Q: How does a binder grip a site that is mostly loop, where alanines and a glycine offer little side chain to hold, and prolines and leucines lie among charged residues? The target is a TOBE domain-containing protein from Sphingomonadaceae, and the binder is a helical minibinder of 87 residues.

Target: MIEEADADGVTVRLPDGHAVRASVAGAAGATVTLGVRPEHLVPDAAGPFAGPVELFERLGPLSFAHLGARGAIGTVVAQLPGDRRVTLGETLAFGIAPDRVHLFGSDGRALPRLPA

Starting binder: NRKERKRKEILELIVAVLDYVAQASKVGKFIKKVKKDAKKKYKKGKEDIVDIAQSAFDKAKKALKDFKNLRKMLDATLAHAKKYENQ

Predicted starting complex, target first:
């Protein structure tokens, strides 16, 4: 749910209490679906996208870590360098730049992006 | 060229936000008229894009009296447009 909107975008409050900033125009109180691409997630120990690694796919130059659900946000997929080593069950955490976060309203329409 | 690009981007933002607000409210027909008028002013090229945005959003806000959060969305969008134009 969007908790706050200001000149730079919106704050989405996740069910586990973490907050995600998105550079979109939106309305406080709106229910939204959050979309992120795996390659845009960056390692961040304080980041809102965290969980135990449940599946780790090594595809040569690239790897993908599938994180288990953390609260009600569902499964997250993050891209890692191909030489990164990860143990199944290890907790990883990721953040994302606000201009890489996509929000969709209950009607399925993407919220308008704010120009940078 | 850079000024023209920013002017076009701000118009696109205004249009997209008014389209969103029209769908999220029960005053969509009026909001579409506000959008049409803003596009007309833009094509004339005589007004500053922020002034066009201000006028359009003031009209939309009057129609959105019972939609407090949508009115706040318009206020935040205008603040962004002012900041972006000055970059």
């Amino acid at each position: 749910m969007i908790e706050e909107a200001d000149a730079d975008g919106v704050t989405v409050r996740l069910p586990d209490g973490h907050a995600v900033r998105a550079s979109v125009a939106g309305a406080a109180g709106a229910t939204v679906t959050l979309g992120v691409r795996p390659e845009h997630l960056v390692p961040d120990a304080a980041g809102p996208f965290a969980g135990p690694v449940e599946l780790f796919e090594r595809l040569g130059p690239l790897s993908f870590a599938h994180l288990g659900a953390r609260g009600a946000i569902g499964t997250v997929v993050a891209q890692l360098p191909g030489d990164r080593r990860v143990t199944l069950g290890e907790t990883l955490a990721f953040g994302i730049a606000p201009d890489r976060v996509h929000l969709f309203g209950s009607d399925g329409r993407a919220l308008p992006r704010l120009p940078a | 060229n850079r000024k023209e690009r920013k002017r076009k981007e701000i118009l696109e933002l205004i249009v997209a936000v008014l389209d969103y607000v029209a769908q999220a409210s029960k005053v969509g027909k009026f909001i579409k008229k506000v959008k049409k008028d803003a596009k007309k002013k833009y094509k004339k090229g005589k007004e500053d894009i922020v002034d066009i945005a201000q006028s359009a959003f003031d009209k939309a806000k009057k129609a959105l009296k019972d939609f407090k959060n949508l009115r706040k969305m318009l206020d935040a969008t205008l603040a962004h447009a002012k900041k972006y134009e000055n970059q």

A: It has to fit the nonpolar patches while finding partners for the charges and exposed backbone it covers. All structures and outcomes here are computed, with no experiment behind them. Each design is compared with the template, the best design so far.

Q: What does K to P at position 46 do to affinity?

A: It raises predicted affinity, and this design becomes the template. Neither residue makes steady target contact from this binder loop, and binder Y20 actually loses its packing against target P112. Proline may stiffen the loop, but the contacts do not explain the gain.

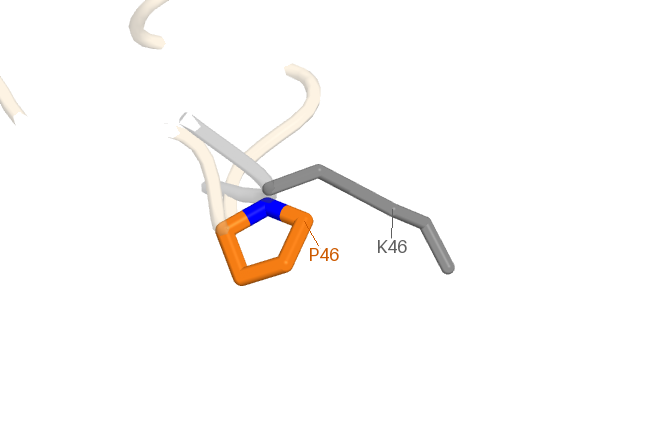
K to P at position 46, with no target residue nearby; close-ups show old side chains in gray, new ones in orange and target residues in blue. These views use one predicted model apiece and draw its polar contacts as dashes; the discussion ignores those that don't recur across predictions.

Q: Does the design with E to R at position 9 lose affinity?

A: Yes, the predicted loss is large. E9, in the binder's first helix, only grazes target P115, and with arginine the complex cannot be modelled reliably. Reversing the charge may unsettle a helix end already rich in lysine and arginine.

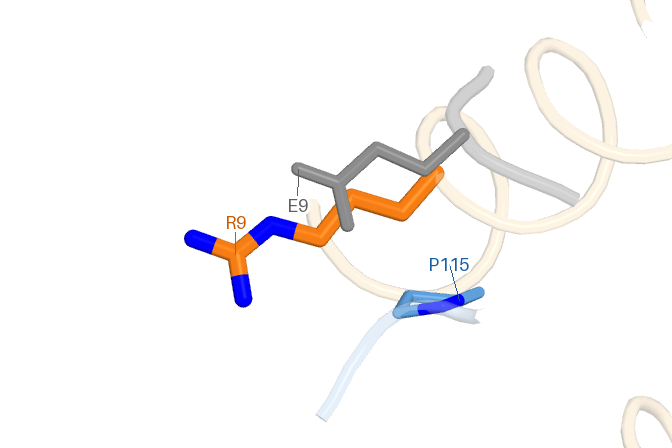
E to R at position 9, with target P115.

Q: A colleague thinks Q to N at position 23 weakens binding. Is that so?

A: Yes, predicted binding is much weaker. Binder Q23, also in the first helix, hydrogen bonds to target R109 and rests against it. Asparagine keeps the amide but is one carbon shorter, so it may miss that bond, though its placement is uncertain.

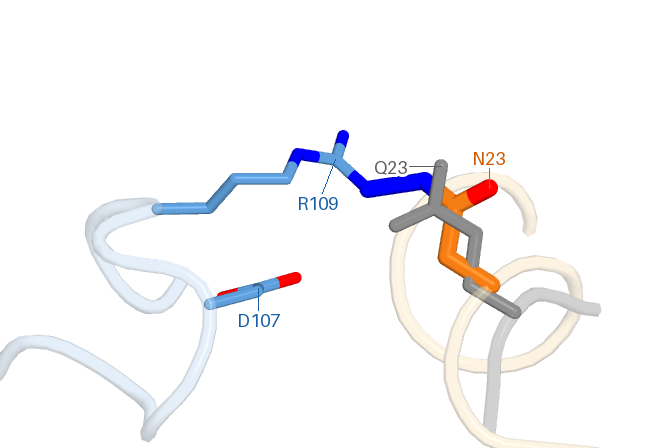
Q to N at position 23, with target D107 and R109.

Q: With Y to W at position 84, does the binder hold on as well as before?

A: No, its predicted hold is far poorer. Y84, in the binder's fourth helix, lies against target P115 and A116. Aromatic rings stack well on proline, but tryptophan yields no dependable binding arrangement, perhaps because its double ring is too bulky here.

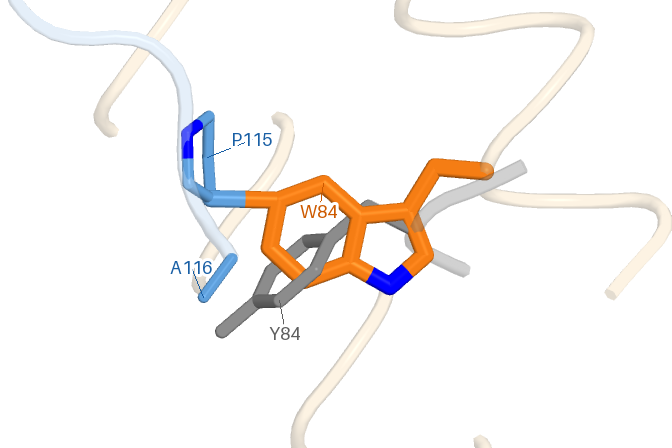
Y to W at position 84, with target P115 and A116.

Q: How does M to I at position 73 affect affinity?

A: It sharply reduces predicted affinity. Binder M73, in the fourth helix, lies along target A25, G26 and A27. The isoleucine design has no trustworthy docking, and a short, branched side chain probably follows this loop less well than flexible methionine.

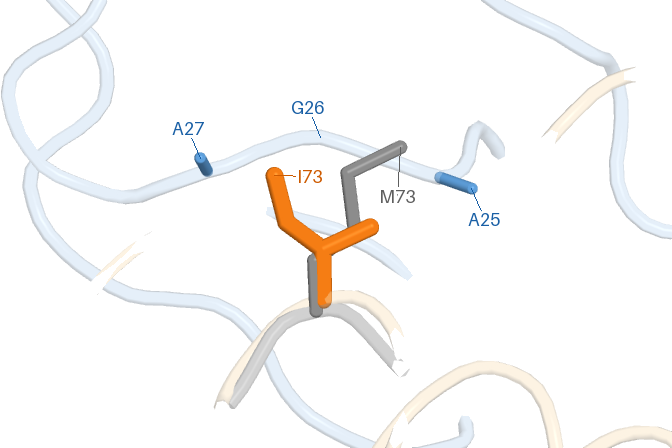
M to I at position 73, overlaid on the template's pose, with target A25, G26 and A27.

Q: Is affinity lost with V to L at position 17?

A: Yes, heavily, by the prediction. Binder V17 sits against target P112 from the first helix, and with leucine the complex is uncertain. Both are hydrophobic, so the extra carbon and different branching may spoil a close fit.

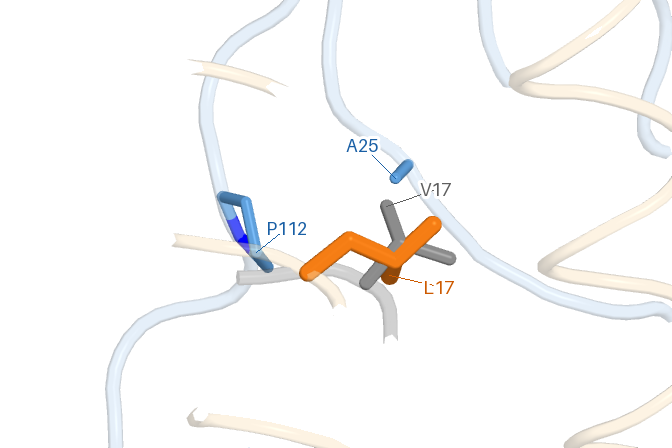
V to L at position 17, with target A25 and P112.

Q: Is it true that Y to D at position 84 binds more poorly than the template?

A: Yes, it is predicted to bind far more poorly. The ring that covers target P115 and A116 gives way to a small, charged group, and no convincing pose emerges. Aspartate presumably offers too little nonpolar surface.

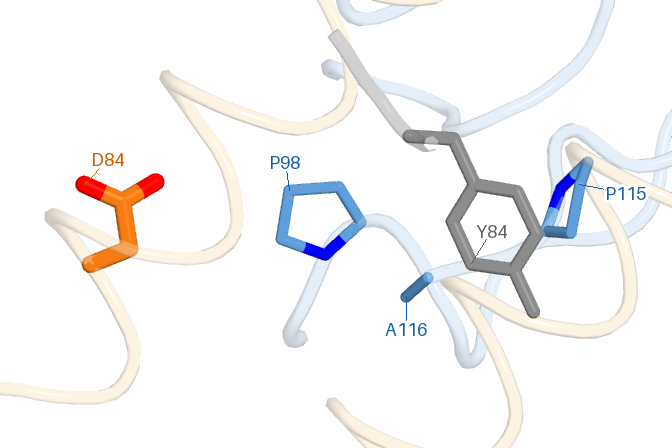
Y to D at position 84, overlaid on the template's pose, with target P98, P115 and A116.

Q: Does the binder keep its grip with Q to K at position 23?

A: No, the modelled grip is much weaker. The amide that bonds to target R109 becomes a positive charge, which could repel that arginine even with target D107 nearby. This is an inference, since the design cannot be placed with confidence.

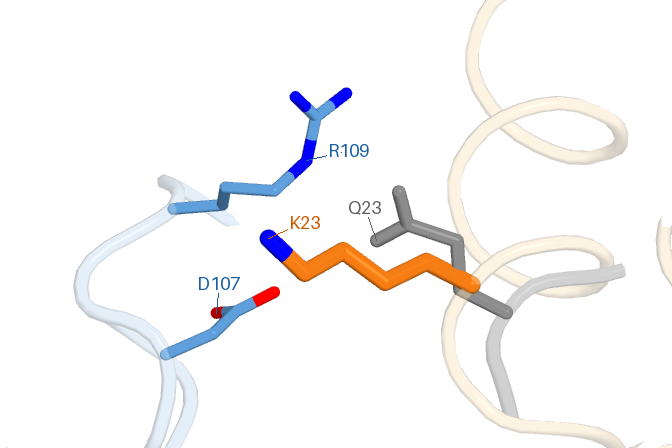
Q to K at position 23, with target D107 and R109.

Q: What does L to M at position 11 do?

A: It greatly reduces predicted affinity. Binder L11, in the first helix, has no steady target contact, yet methionine leaves the binding mode unresolved. The contacts give no reason, although the binder's own packing might be disturbed.

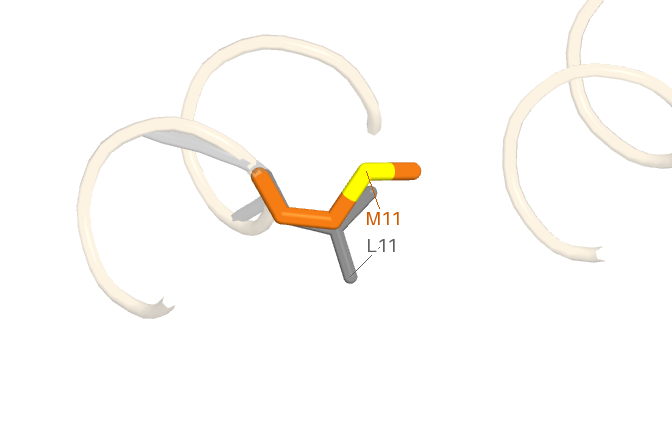
L to M at position 11, overlaid on the template's pose, with no target residue nearby.

Q: Does E to D at position 85 cost affinity?

A: Yes, the computed cost is large. Binder E85 makes no lasting target contact, and with aspartate the pose is in doubt. Aspartate is less suited to helices and might loosen the end that carries Y84, but nothing at the interface shows this.

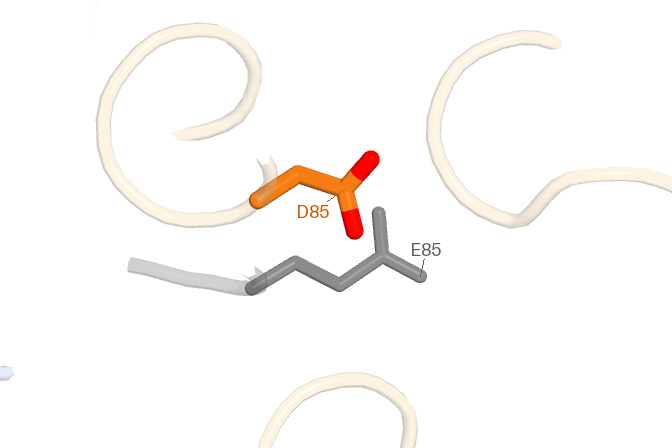
E to D at position 85, with no target residue nearby.

Q: Would my colleague be right that F to E at position 67 weakens binding?

A: No, predicted binding is stronger, and this design becomes the template, keeping P46. Neither residue steadily touches the target from this loop before the binder's fourth helix, so any benefit is probably indirect.

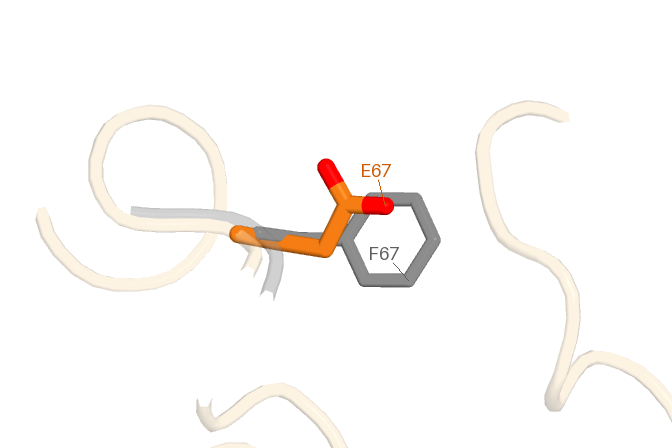
F to E at position 67, with no target residue nearby.

Q: Does the binder hold on as well with A to E at position 24?

A: Yes, and even better in the prediction, so the template now carries P46, E67 and E24. Neither alanine nor glutamate at this spot in the first helix keeps contact with the target, leaving the improvement unexplained.

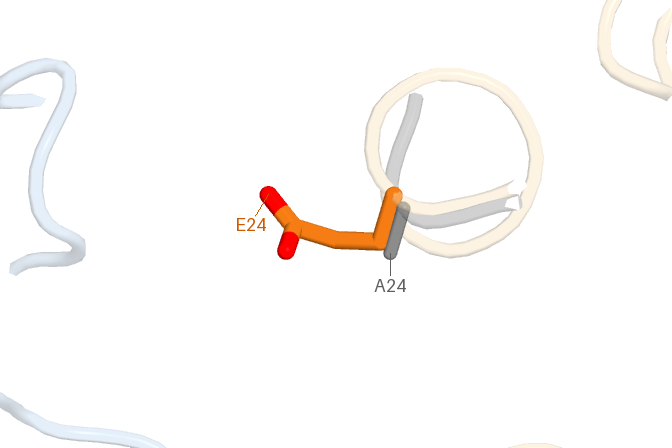
A to E at position 24, with no target residue nearby.

Q: What happens to affinity with Y to I at position 84?

A: Predicted affinity falls steeply. Isoleucine still meets target P115 but loses A116, and new packing between binder A79 and target A7 does not compensate. Together with tryptophan and aspartate, this suggests that tyrosine's size and flat shape matter, beyond hydrophobicity alone.

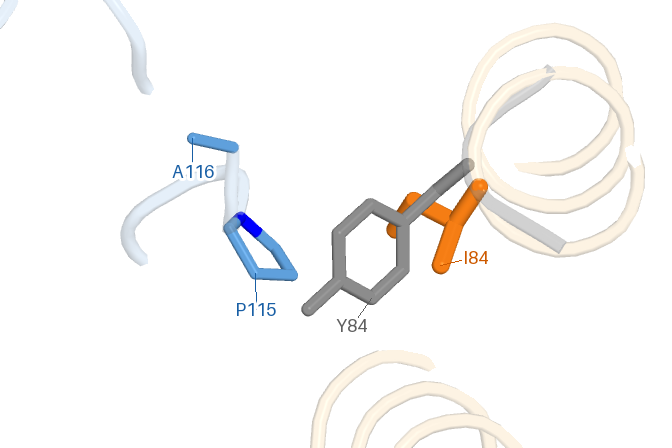
Y to I at position 84, with target P115 and A116.

Q: Does the design with Q to D at position 23 lose affinity?

A: No, predicted affinity is about the same, and the template stays. By now binder Q23 only brushes target D107 and R109. Aspartate forms a salt bridge with R109 but sits near the like charge of D107, and these effects may cancel. It is as short as asparagine, so length alone cannot explain this position, though the template has also changed since that design.

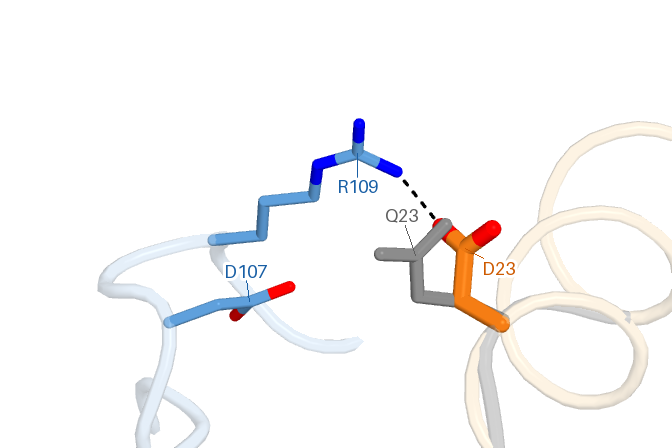
Q to D at position 23, with target D107 and R109.

Q: Is it true that A to K at position 76 makes a poorer binder?

A: Yes, a far poorer one, as modelled. Binder A76, in the fourth helix, nestles against D6 in a target strand. Lysine could in principle pair with that aspartate, but no reliable complex results, suggesting too little room for a long side chain.

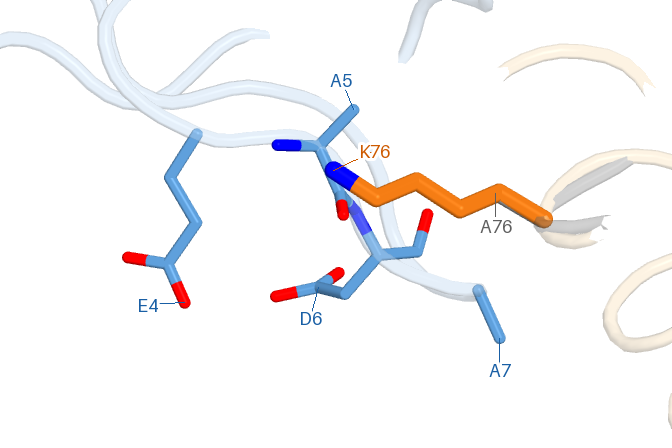
A to K at position 76, overlaid on the template's pose, with target E4, A5, D6 and A7.

Q: With N to F at position 69, is the hold as good as before?

A: No, the predicted hold is much worse. Binder N69, in the fourth helix, touches target A28 and hydrogen bonds to its backbone. Phenylalanine cannot make that bond and settles against target G26, A27 and A30 instead. Binder Y20 gains target R109 and P112, but binder M73 loses target A27, binder A76 loses target D6, and binder E24 nears the like charge of target D107. The ring seems to shift the whole interface.

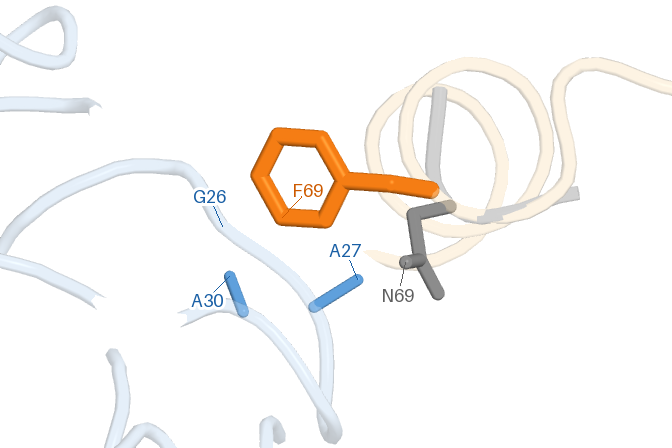
N to F at position 69, with the old binder overlaid on the new pose, and target G26, A27 and A30.

Q: And what does N to E at position 69 do?

A: It reduces predicted affinity, though less than phenylalanine does. Glutamate still touches target A28, but the backbone hydrogen bond is gone. Both replacements lack asparagine's hydrogen bond donor, which probably matters here.

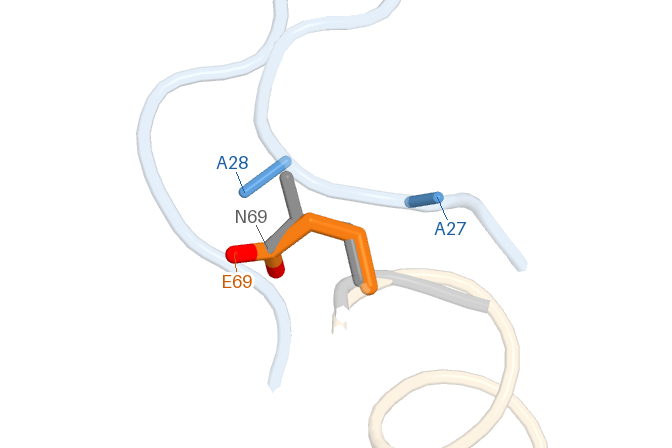
N to E at position 69, with target A27 and A28.

Q: Is affinity lost with Y to R at position 20?

A: Yes, the expected loss is large. Binder Y20, in the first helix, covers target L111, and the arginine design finds no credible pose. It likely gives up a good hydrophobic contact while bringing positive charge toward target R109.

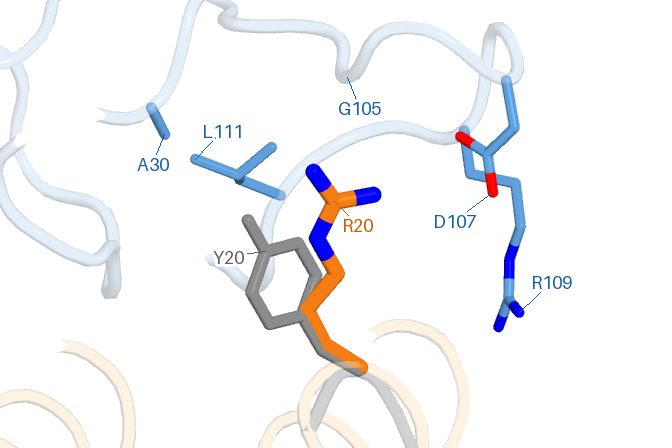
Y to R at position 20, overlaid on the template's pose, with target A30, G105, D107, R109 and L111.

Q: My colleague expects A to S at position 79 to weaken binding. Does it?

A: No, predicted binding is comparable, and the template stays. Both residues only skim target A7 from the fourth helix, so the added hydroxyl apparently has little to gain or disturb.

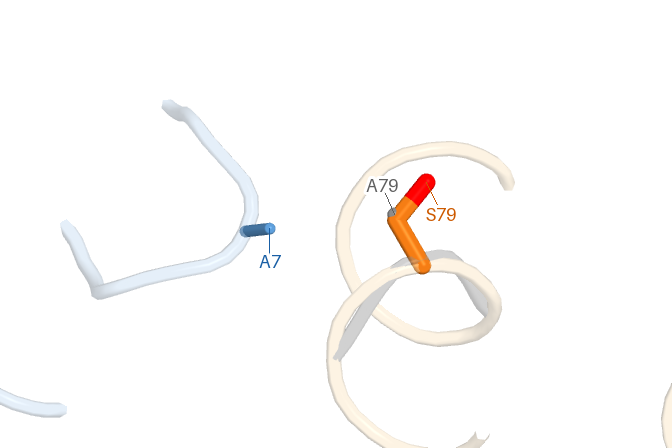
A to S at position 79, with target A7.

Q: Which design is best overall?

A: The one combining K to P at position 46, F to E at position 67 and A to E at position 24. It is predicted to bind far better than the starting binder, with a confidently modelled interface, although none of these residues steadily touches the target.

Final binder: NRKERKRKEILELIVAVLDYVAQESKVGKFIKKVKKDAKKKYKKGPEDIVDIAQSAFDKAKKALKDEKNLRKMLDATLAHAKKYENQ

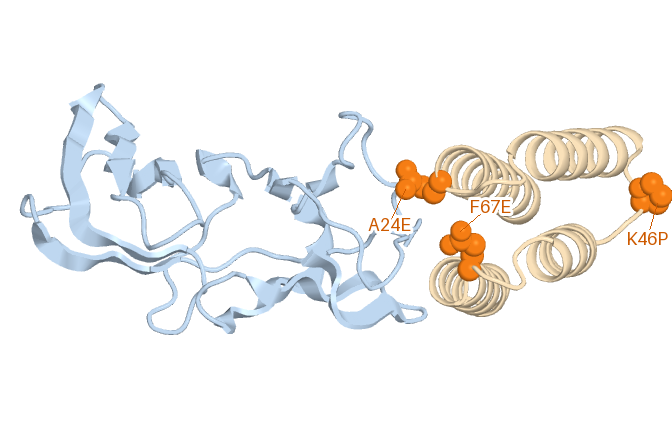
The final complex, with the target in pale blue, the binder in pale orange and the edited side chains as orange spheres.

Q: So what does this target want from a binder?

A: The predictions favor two helices with closely fitted side chains. On the first, binder L13 covers target L114 and P115, A16 and the compact V17 meet target P112, and aromatic Y20 covers target L111.

On the fourth, they favor the amide of binder N69 for the backbone of target A28, flexible M73 along target A25 to A27, small A76 against target D6, and the ring of Y84 over target P115 and A116. Binder H80 hydrogen bonds to the backbone of target A7 and P115, and binder K83 pairs with target D8, though these two, like L13 and A16, remain untested by edits.

The predictions argue against added bulk at binder positions 17, 76 and 84, positive charge at 9, 20 and 23, and losing the hydrogen bond at 69. They tolerate aspartate at 23 and serine at 79. Away from the interface they favor P46, E67 and E24, but even conservative edits there, as at 11 and 85, can be costly.